Tuning a minibinder against a phage head-tail connector protein

An aspartate sits on a helix of the phage head-tail connector protein from Bacillaceae, with its negative charge beside a patch of aromatic and aliphatic side chains. This site is the target of a 93-residue minibinder. All structures and binding effects described here come from computation, not from experiment.

Target sequence: MMSMSLEELKLRLKMAKDDTSQDEYLTLTLEDVLDYIKVDCNQEFEEGLPSAVKMAAAKIIRSLQENSNVASQSLGDMSKSFFEGATMKEAKNLYRPFVKPKGRFL

Starting binder: DEEEIENMTLEEAKRLARPYRIILRFLIRSKKGKGKTKYIRRLIREAARIVKKLKEKAEDEEEDEDVDELARALDRLLAALLNDDDDDDDDHH

Here is the predicted structure of the unmutated complex.
Amino acid sequence: MMSMSLEELKLRLKMAKDDTSQDEYLTLTLEDVLDYIKVDCNQEFEEGLPSAVKMAAAKIIRSLQENSNVASQSLGDMSKSFFEGATMKEAKNLYRPFVKPKGRFL
Amino acid sequence: DEEEIENMTLEEAKRLARPYRIILRFLIRSKKGKGKTKYIRRLIREAARIVKKLKEKAEDEEEDEDVDELARALDRLLAALLNDDDDDDDDHH
């Protein structure tokens, strides 16, 4: 039950609630973005998504739409340019407090 | 000991596949640009190499539900990207 609703996403993207033209894309992209964040945080958020994680997901999806001028030679370069860029760093800062360490030693 | 190279390769493929899934879906939605058929084919080949690596590791060493899901998701996105092709691919023939 760990989810951000499509309606919540549309609100943060400033889309009309009854605008369904991008529902499939947004639903699938949100699922993929949340999966990325869960892996990066090393946790499942079984009790619910924190607001900061929801904000980060919306920010990532919005920044994809704003990077229409990405001209890269390869998929790897395009991925690095986006996922290591300034806006992605801001999104990561939002969810960074929820990153759980692996192999923490005492 | 020396076999740890294969574990790193699987983890690298998984680490690349999740961002690639997001980027490919965006490219399909944003429409292929004019005269970019060769460019898109290059991207497809790169993603297909990741899918092949994921499938090989899922079957050869350890089955992993995440690996199967990522490989299938990328395969569907590649098929969708090919269907949007304007068929301007005979400039090498």
């Amino acid at each position: 039950m760990m989810s951000m609703s499509l309606e919540e996403l549309k609100l943060r993207l400033k889309m009309a609630k009854d605008d369904t033209s991008q529902d499939e894309y947004l639903t699938l992209t949100l699922e993929d973005v949340l999966d990325y964040i869960k892996v990066d945080c090393n946790q499942e958020f079984e009790e619910g998504l924190p607001s900061a994680v929801k904000m980060a997901a919306a920010k990532i999806i919005r920044s994809l739409q704003e990077n229409s001028n990405v001209a890269s030679q390869s998929l790897g370069d395009m991925s690095k340019s986006f996922f290591e860029g300034a806006t992605m760093k801001e999104a990561k800062n939002l969810y960074r407090p929820f990153v759980k360490p692996k192999g923490r030693f005492l | 000991d020396e076999e740890e190279i294969e574990n790193m390769t699987l983890e690298e493929a998984k680490r690349l596949a999740r961002p690639y899934r997001i980027i490919l879906r965006f490219l399909i939605r944003s429409k292929k640009g004019k005269g970019k058929t060769k460019y898109i084919r290059r991207l497809i080949r790169e993603a297909a190499r990741i899918v092949k690596k994921l499938k090989e590791k899922a079957e050869d060493e350890e089955e992993d539900e995440d690996v199967d899901e990522l490989a299938r998701a990328l395969d569907r996105l590649l098929a969708a990207l090919l269907n949007d092709d304007d068929d301007d691919d005979d400039d090498h023939h």

That aspartate is the target's Asp32. The binder's second helix brings Arg18, Arg21 and Arg25 toward it and nearby Asp35, while its Ile22 and Ile23 meet a hydrophobic patch around the target's Phe83. Each trial mutates the baseline, the best design so far, and is compared with it.

Trial 1 makes the mutation K31Q, which is predicted to be harmless. Neither side chain keeps steady contact with the target from this binder loop, which probably explains the indifference. The baseline stays.

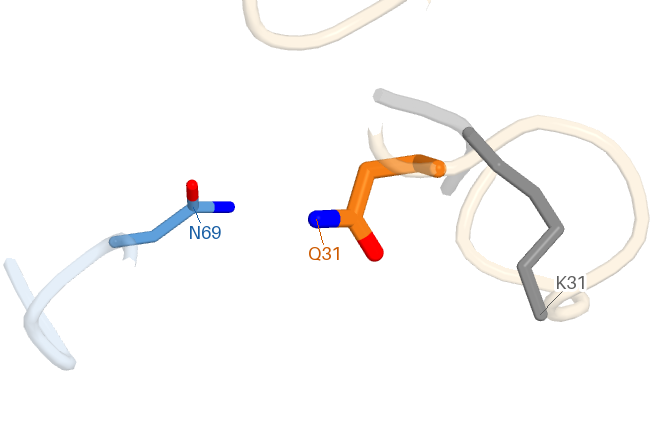
K31Q near the target's Asn69, with the old side chain gray, the new one orange and target residues blue. These views use one predicted model apiece and draw its polar contacts as dashes; the text follows the consensus of the predictions, so the two can differ.

In trial 2, Y20L comes out behind in the prediction. The binder's Tyr20 lies against the target's Leu75, Gly76 and Ser79 and hydrogen bonds to the Gly76 backbone. Leucine reaches only Leu75, suggesting that the larger ring covers this surface better. Tyrosine stays.

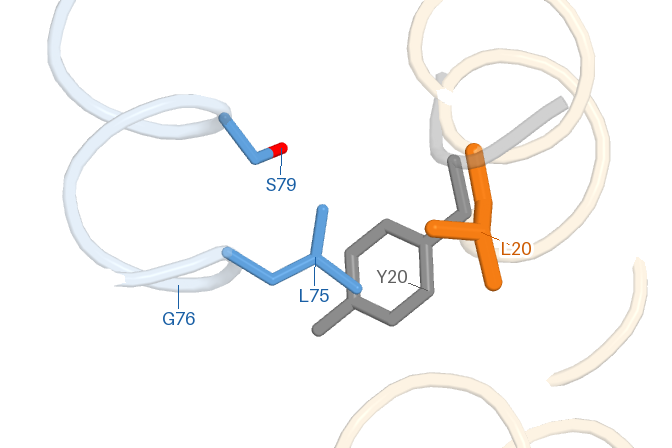
Y20L beside the target's Leu75, Gly76 and Ser79.

Trial 3 combines R18N, R21Y, F26T and R29V and falls far behind in the prediction, with no reliable binding arrangement. The set removes arginines paired with the target's Asp32 and Asp35, along with side chains touching its Leu64 and Tyr25. No single mutation can be blamed, and none is kept.

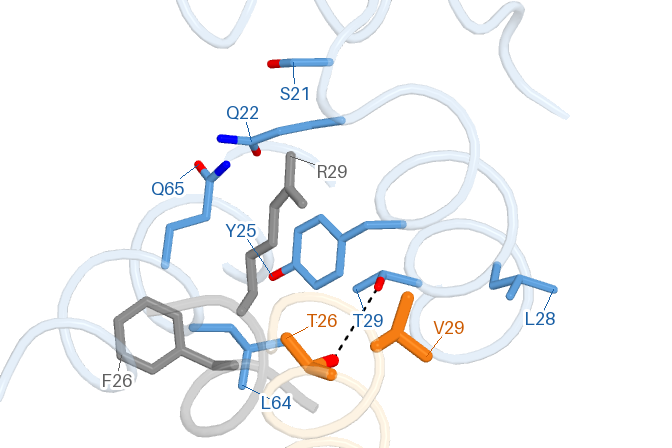
F26T and R29V near the target's Tyr25, Leu64 and Gln65.

Trial 4, Y39Q, is predicted to be helpful. On the binder's third helix, tyrosine hydrogen bonds to the backbone of the target's Ser72, whereas glutamine rests against Gly76. The binder's Lys32 gains contact with the target's Leu75, while its Tyr20 loses Leu75 and Gly76. A slimmer, flexible side chain may fit here more easily, though this exchange of contacts leaves the reason unclear. Y39Q joins the baseline.

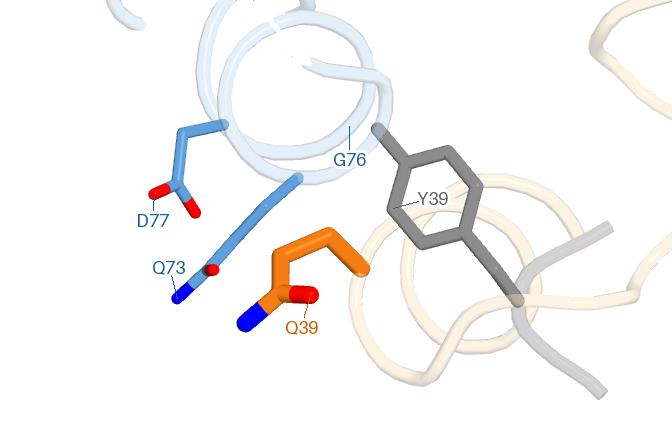
Y39Q near the target's Gln73, Gly76 and Asp77, with the old binder laid onto the new pose.

R25M, I40M, R42Y and E46A, tested together in trial 5, are predicted to be very harmful, and the complex cannot be modelled with confidence. The binder's positions 40, 42 and 46 only graze the target in this baseline, but its Arg25 forms a salt bridge with the target's Asp32. Uncharged methionine cannot do that, making R25M a plausible but unproven cause. The set is discarded.

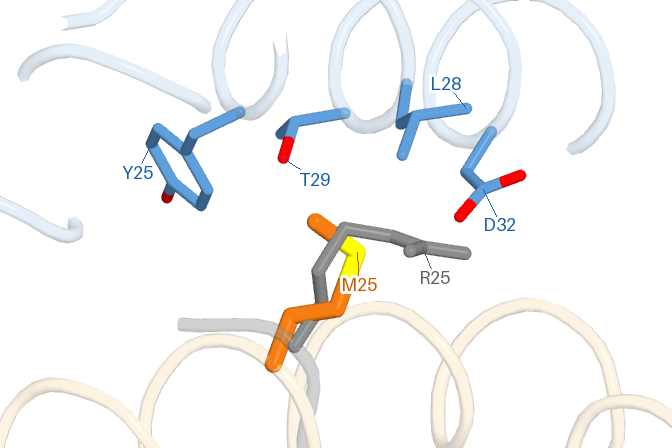
R25M near the target's Tyr25, Leu28, Thr29 and Asp32, with the variant laid onto the earlier pose.

Trial 6 introduces R21K, L27H, K32R and I40D, and the design comes out behind in the prediction. Lysine at binder position 21 keeps the bridge to the target's Asp32 but misses Asp35. The new Arg32 loses the old lysine's contacts with the target's Ser68 and Leu75, although His27 now leans on Leu75 and Asp40 brushes it. Either loss could matter, and the baseline stands.

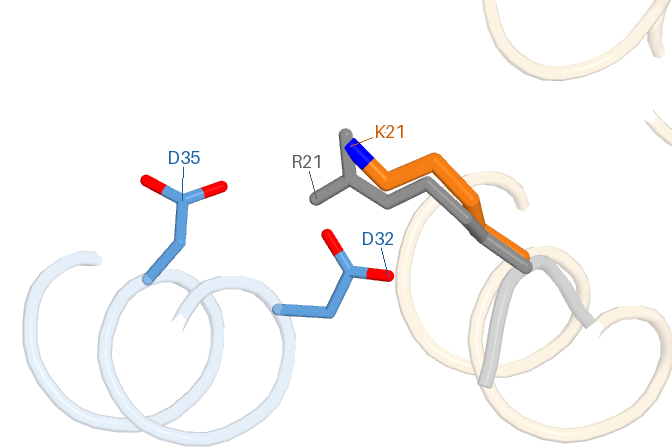
R21K beside the target's Asp32 and Asp35.

With P19E in trial 7, the prediction comes out level. Like proline, glutamate touches the target's Tyr36 and Phe83, and it adds hydrogen bonds to Tyr36 and Ser79. The binder shifts, however, and its Lys32 and Gln39 lose their contacts, perhaps offsetting the gains. The mutation is not adopted.

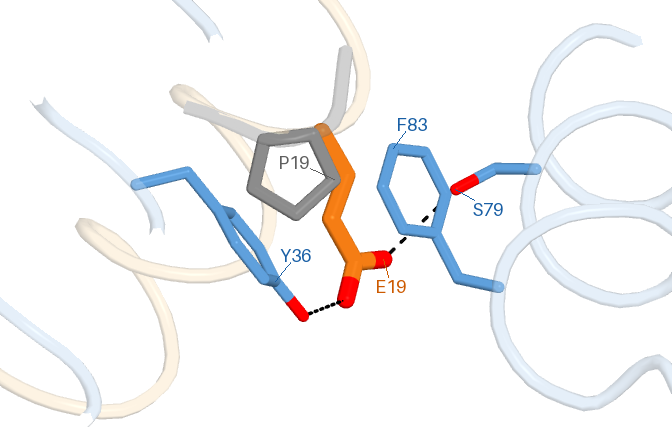
P19E among the target's Tyr36, Ser79 and Phe83.

F26H, in trial 8, is predicted to be harmful. The binder's phenylalanine lies against the target's Leu64 and Ser68, while histidine keeps only Leu64 and the binder shifts. A polar ring is probably a poorer partner for leucine, so phenylalanine remains.

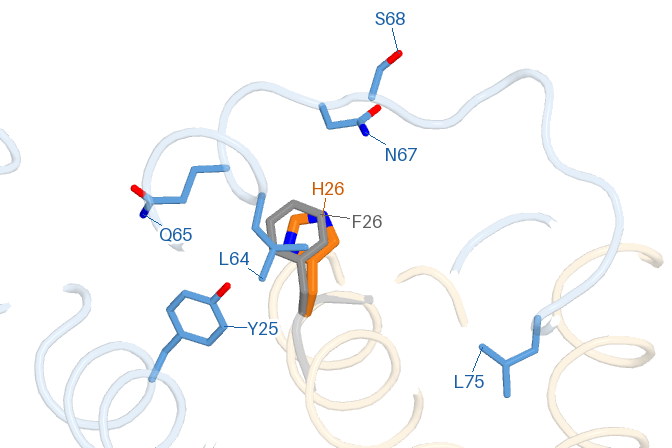
F26H near the target's Tyr25, Leu64 and Ser68.

Trial 9 brings together D1S, E11D, P19M and F26P, and comes out ahead in the prediction. The binder's positions 1 and 11 have no steady target contact before or after. Its Met19 keeps proline's partners, the target's Tyr36 and Phe83, while Pro26 holds the target's Leu64 and trades Ser68 for Tyr25. The binder settles differently, bringing its Ile22 against the target's Tyr36. Better nonpolar fit is a reasonable guess, but no mutation can be credited alone. All four enter the baseline.

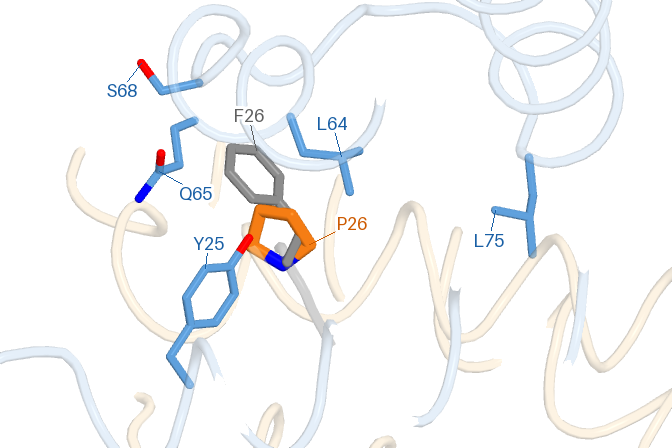
F26P near the target's Tyr25, Leu64 and Ser68.

In trial 10, R18A, L24V, P26F and Q39K land far behind in the prediction. The binder's Ala18 cannot bridge to the target's Asp35, and the shorter Val24 no longer reaches Leu75. Phe26 meets the target's Leu64, Val70 and Met78, and Lys39 bonds to the Ser72 backbone instead of Ala71, but these contacts apparently do not compensate. Nothing carries forward.

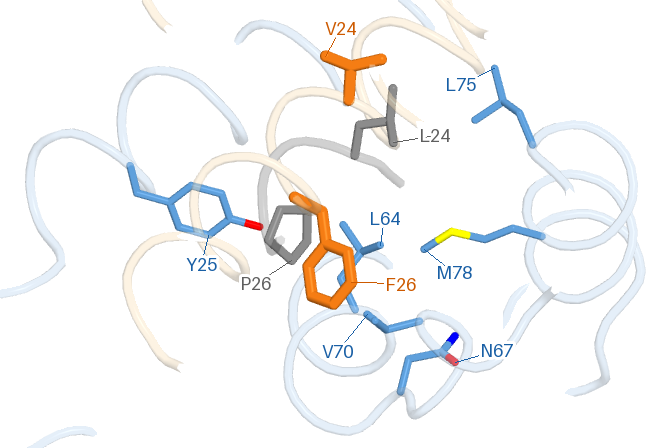
P26F and L24V near the target's Tyr25, Leu64, Val70, Leu75 and Met78.

Trial 11 tests R21A alone, and it is predicted to be very harmful. The binder's Arg21 spans the target's Asp32 and Asp35 with salt bridges, whereas alanine hardly reaches Asp32. Losing the positive charge between these acids is the likely cause, and arginine is retained.

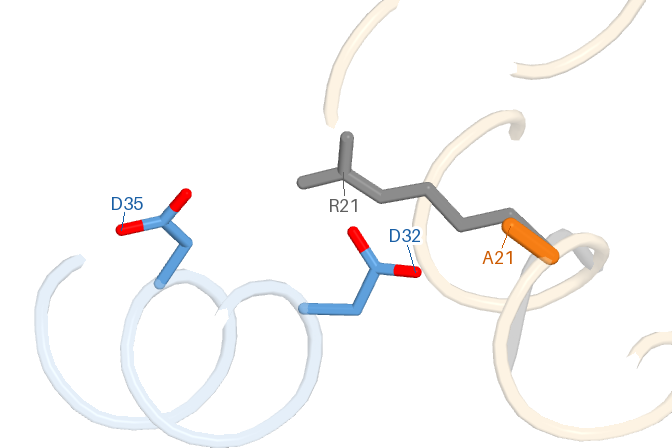
R21A opposite the target's Asp32 and Asp35.

R18K, the mutation in trial 12, comes out behind in the prediction. Lysine preserves the salt bridge to the target's Asp35 but gives up Val39, and the binder's Arg21 loses its own bridge to Asp35. Charge alone seems insufficient, so arginine's reach and broad tip may matter too. The baseline is unchanged.

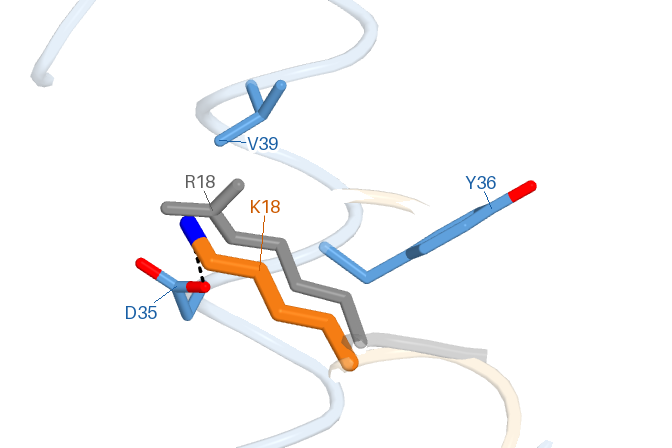
R18K near the target's Asp35, Tyr36 and Val39.

For trial 13, M19E is predicted to be harmless. Glutamate keeps methionine's contacts with the target's Tyr36 and Phe83 and adds a hydrogen bond to Ser79. As in trial 7, the new bonding brings no clear gain, possibly because partly burying a charge has a cost. Methionine stays.

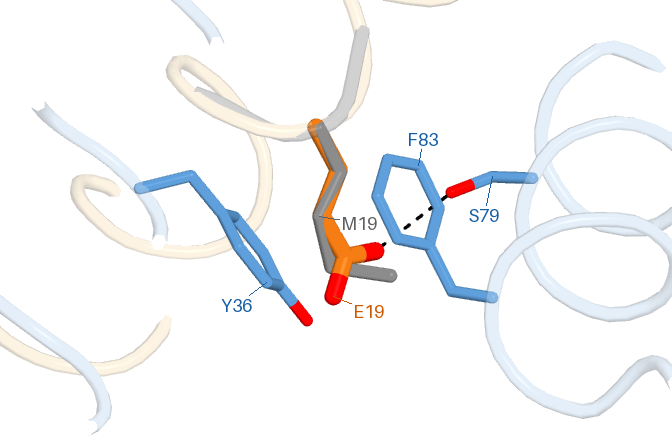
M19E among the target's Tyr36, Ser79 and Phe83.

Trial 14 applies R18Y, L27A, R29K and E46D, which together are predicted to be very harmful. The binder's Tyr18 touches the target's Asp35 but cannot form a salt bridge. Lys29 loses arginine's hydrogen bond to the target's Gln22, and the shorter Asp46 lets go of Ser74 and Leu75. Position 27 is marginal either way. With several losses and a shifted binder, the cause cannot be isolated, and the set is dropped.

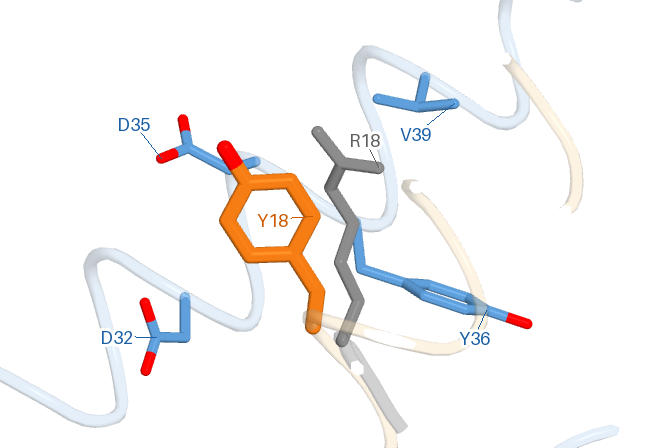
R18Y near the target's Asp32, Asp35, Tyr36 and Val39.

In trial 15, R25Q comes out far behind in the prediction. The binder's arginine runs along the target's Tyr25, Leu28 and Thr29 and pairs with Asp32. Glutamine keeps the target's Tyr25 but offers Asp32 only a neutral hydrogen bond, and the binder's Arg21 also loses its bridge to Asp35. Both length and charge appear to count, so arginine remains.

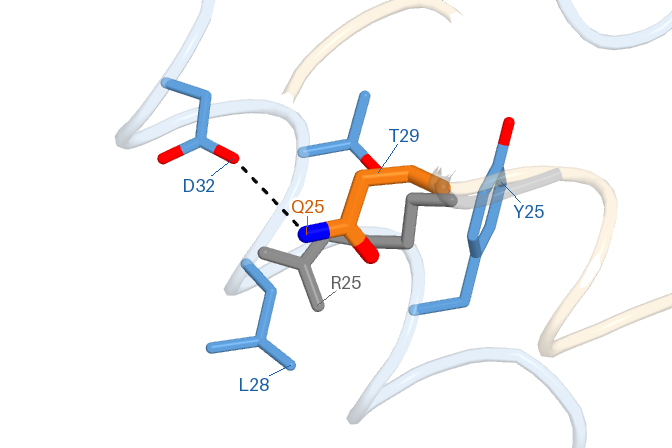
R25Q beside the target's Tyr25, Leu28, Thr29 and Asp32.

Trial 16 groups R21K, R29H, Q39Y and L43T, and is predicted to be very harmful. The binder's Lys21 again misses the target's Asp35, and His29 touches Gln22 without hydrogen bonding to it. Tyr39 gives up glutamine's bond to the target's Ala71 backbone, and the smaller Thr43 loses Met78. These losses may add up, and the group is rejected.

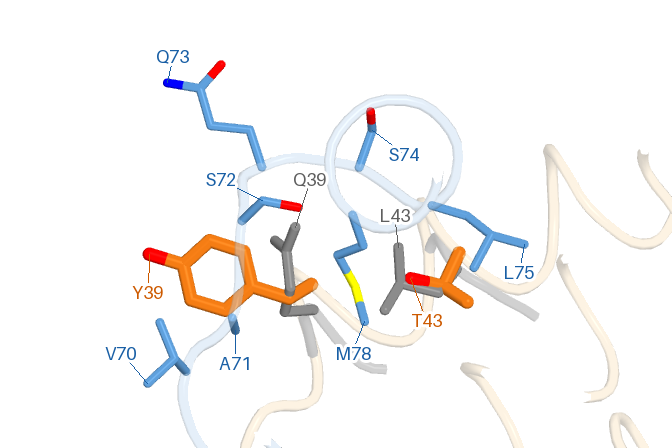
L43T and Q39Y near the target's Ala71, Ser72, Leu75 and Met78.

With R18H, Y20L, I22R and I40Q, trial 17 falls far behind in the prediction and yields no trustworthy complex. The binder's Ile22 normally nestles among the target's Val33, Tyr36, Leu64 and Phe83, a poor setting for a charged arginine. Yet Y20L is already unfavorable alone and R18H removes another arginine, so the blame cannot be assigned. The baseline holds.

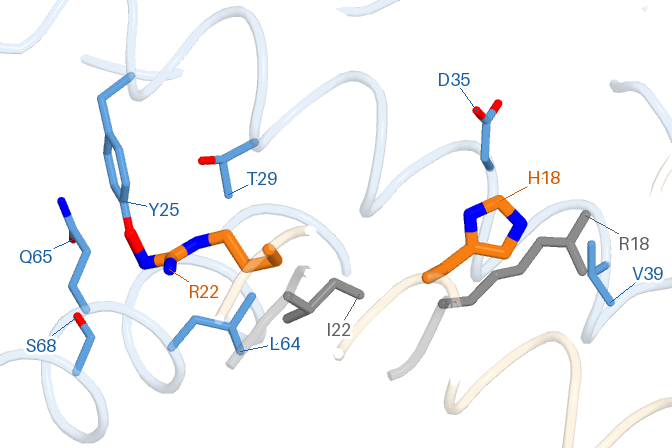
I22R and R18H near the target's Thr29, Asp35, Val39 and Leu64.

The best design is therefore that of trial 9, carrying D1S, E11D, P19M, F26P and Y39Q. It comes out ahead of the starting binder in the prediction, with a confidently modelled interface.

Final binder: SEEEIENMTLDEAKRLARMYRIILRPLIRSKKGKGKTKQIRRLIREAARIVKKLKEKAEDEEEDEDVDELARALDRLLAALLNDDDDDDDDHH

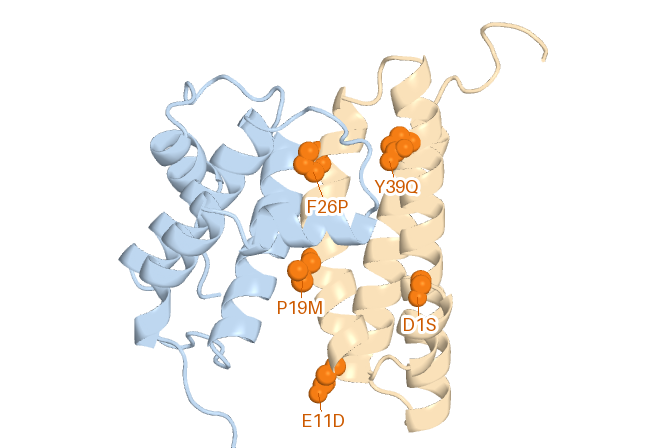
The final complex, with the target pale blue, the binder pale orange and side chains that differ from the start as orange spheres.

Against this target, the predictions favor arginines at binder positions 18, 21 and 25, facing the target's Asp32 and Asp35. Neutral replacements at 21 and 25 carry large predicted costs, and even lysine falls short at 18. Beside them, the models place the binder's Ile22 and Ile23 against the target's Phe83 patch, and its Leu24, Leu43 and Glu46 around Leu75, although none of these is tested alone.

Elsewhere on the binder, the predictions prefer tyrosine to leucine at 20 and glutamine to tyrosine at 39. Position 26 seems to suit a nonpolar side chain, while 19 accepts proline, methionine or glutamate. The changes they most discourage are those that weaken the arginine cluster or pull hydrophobic side chains away from the target, and an added hydrogen bond is not by itself a predicted gain.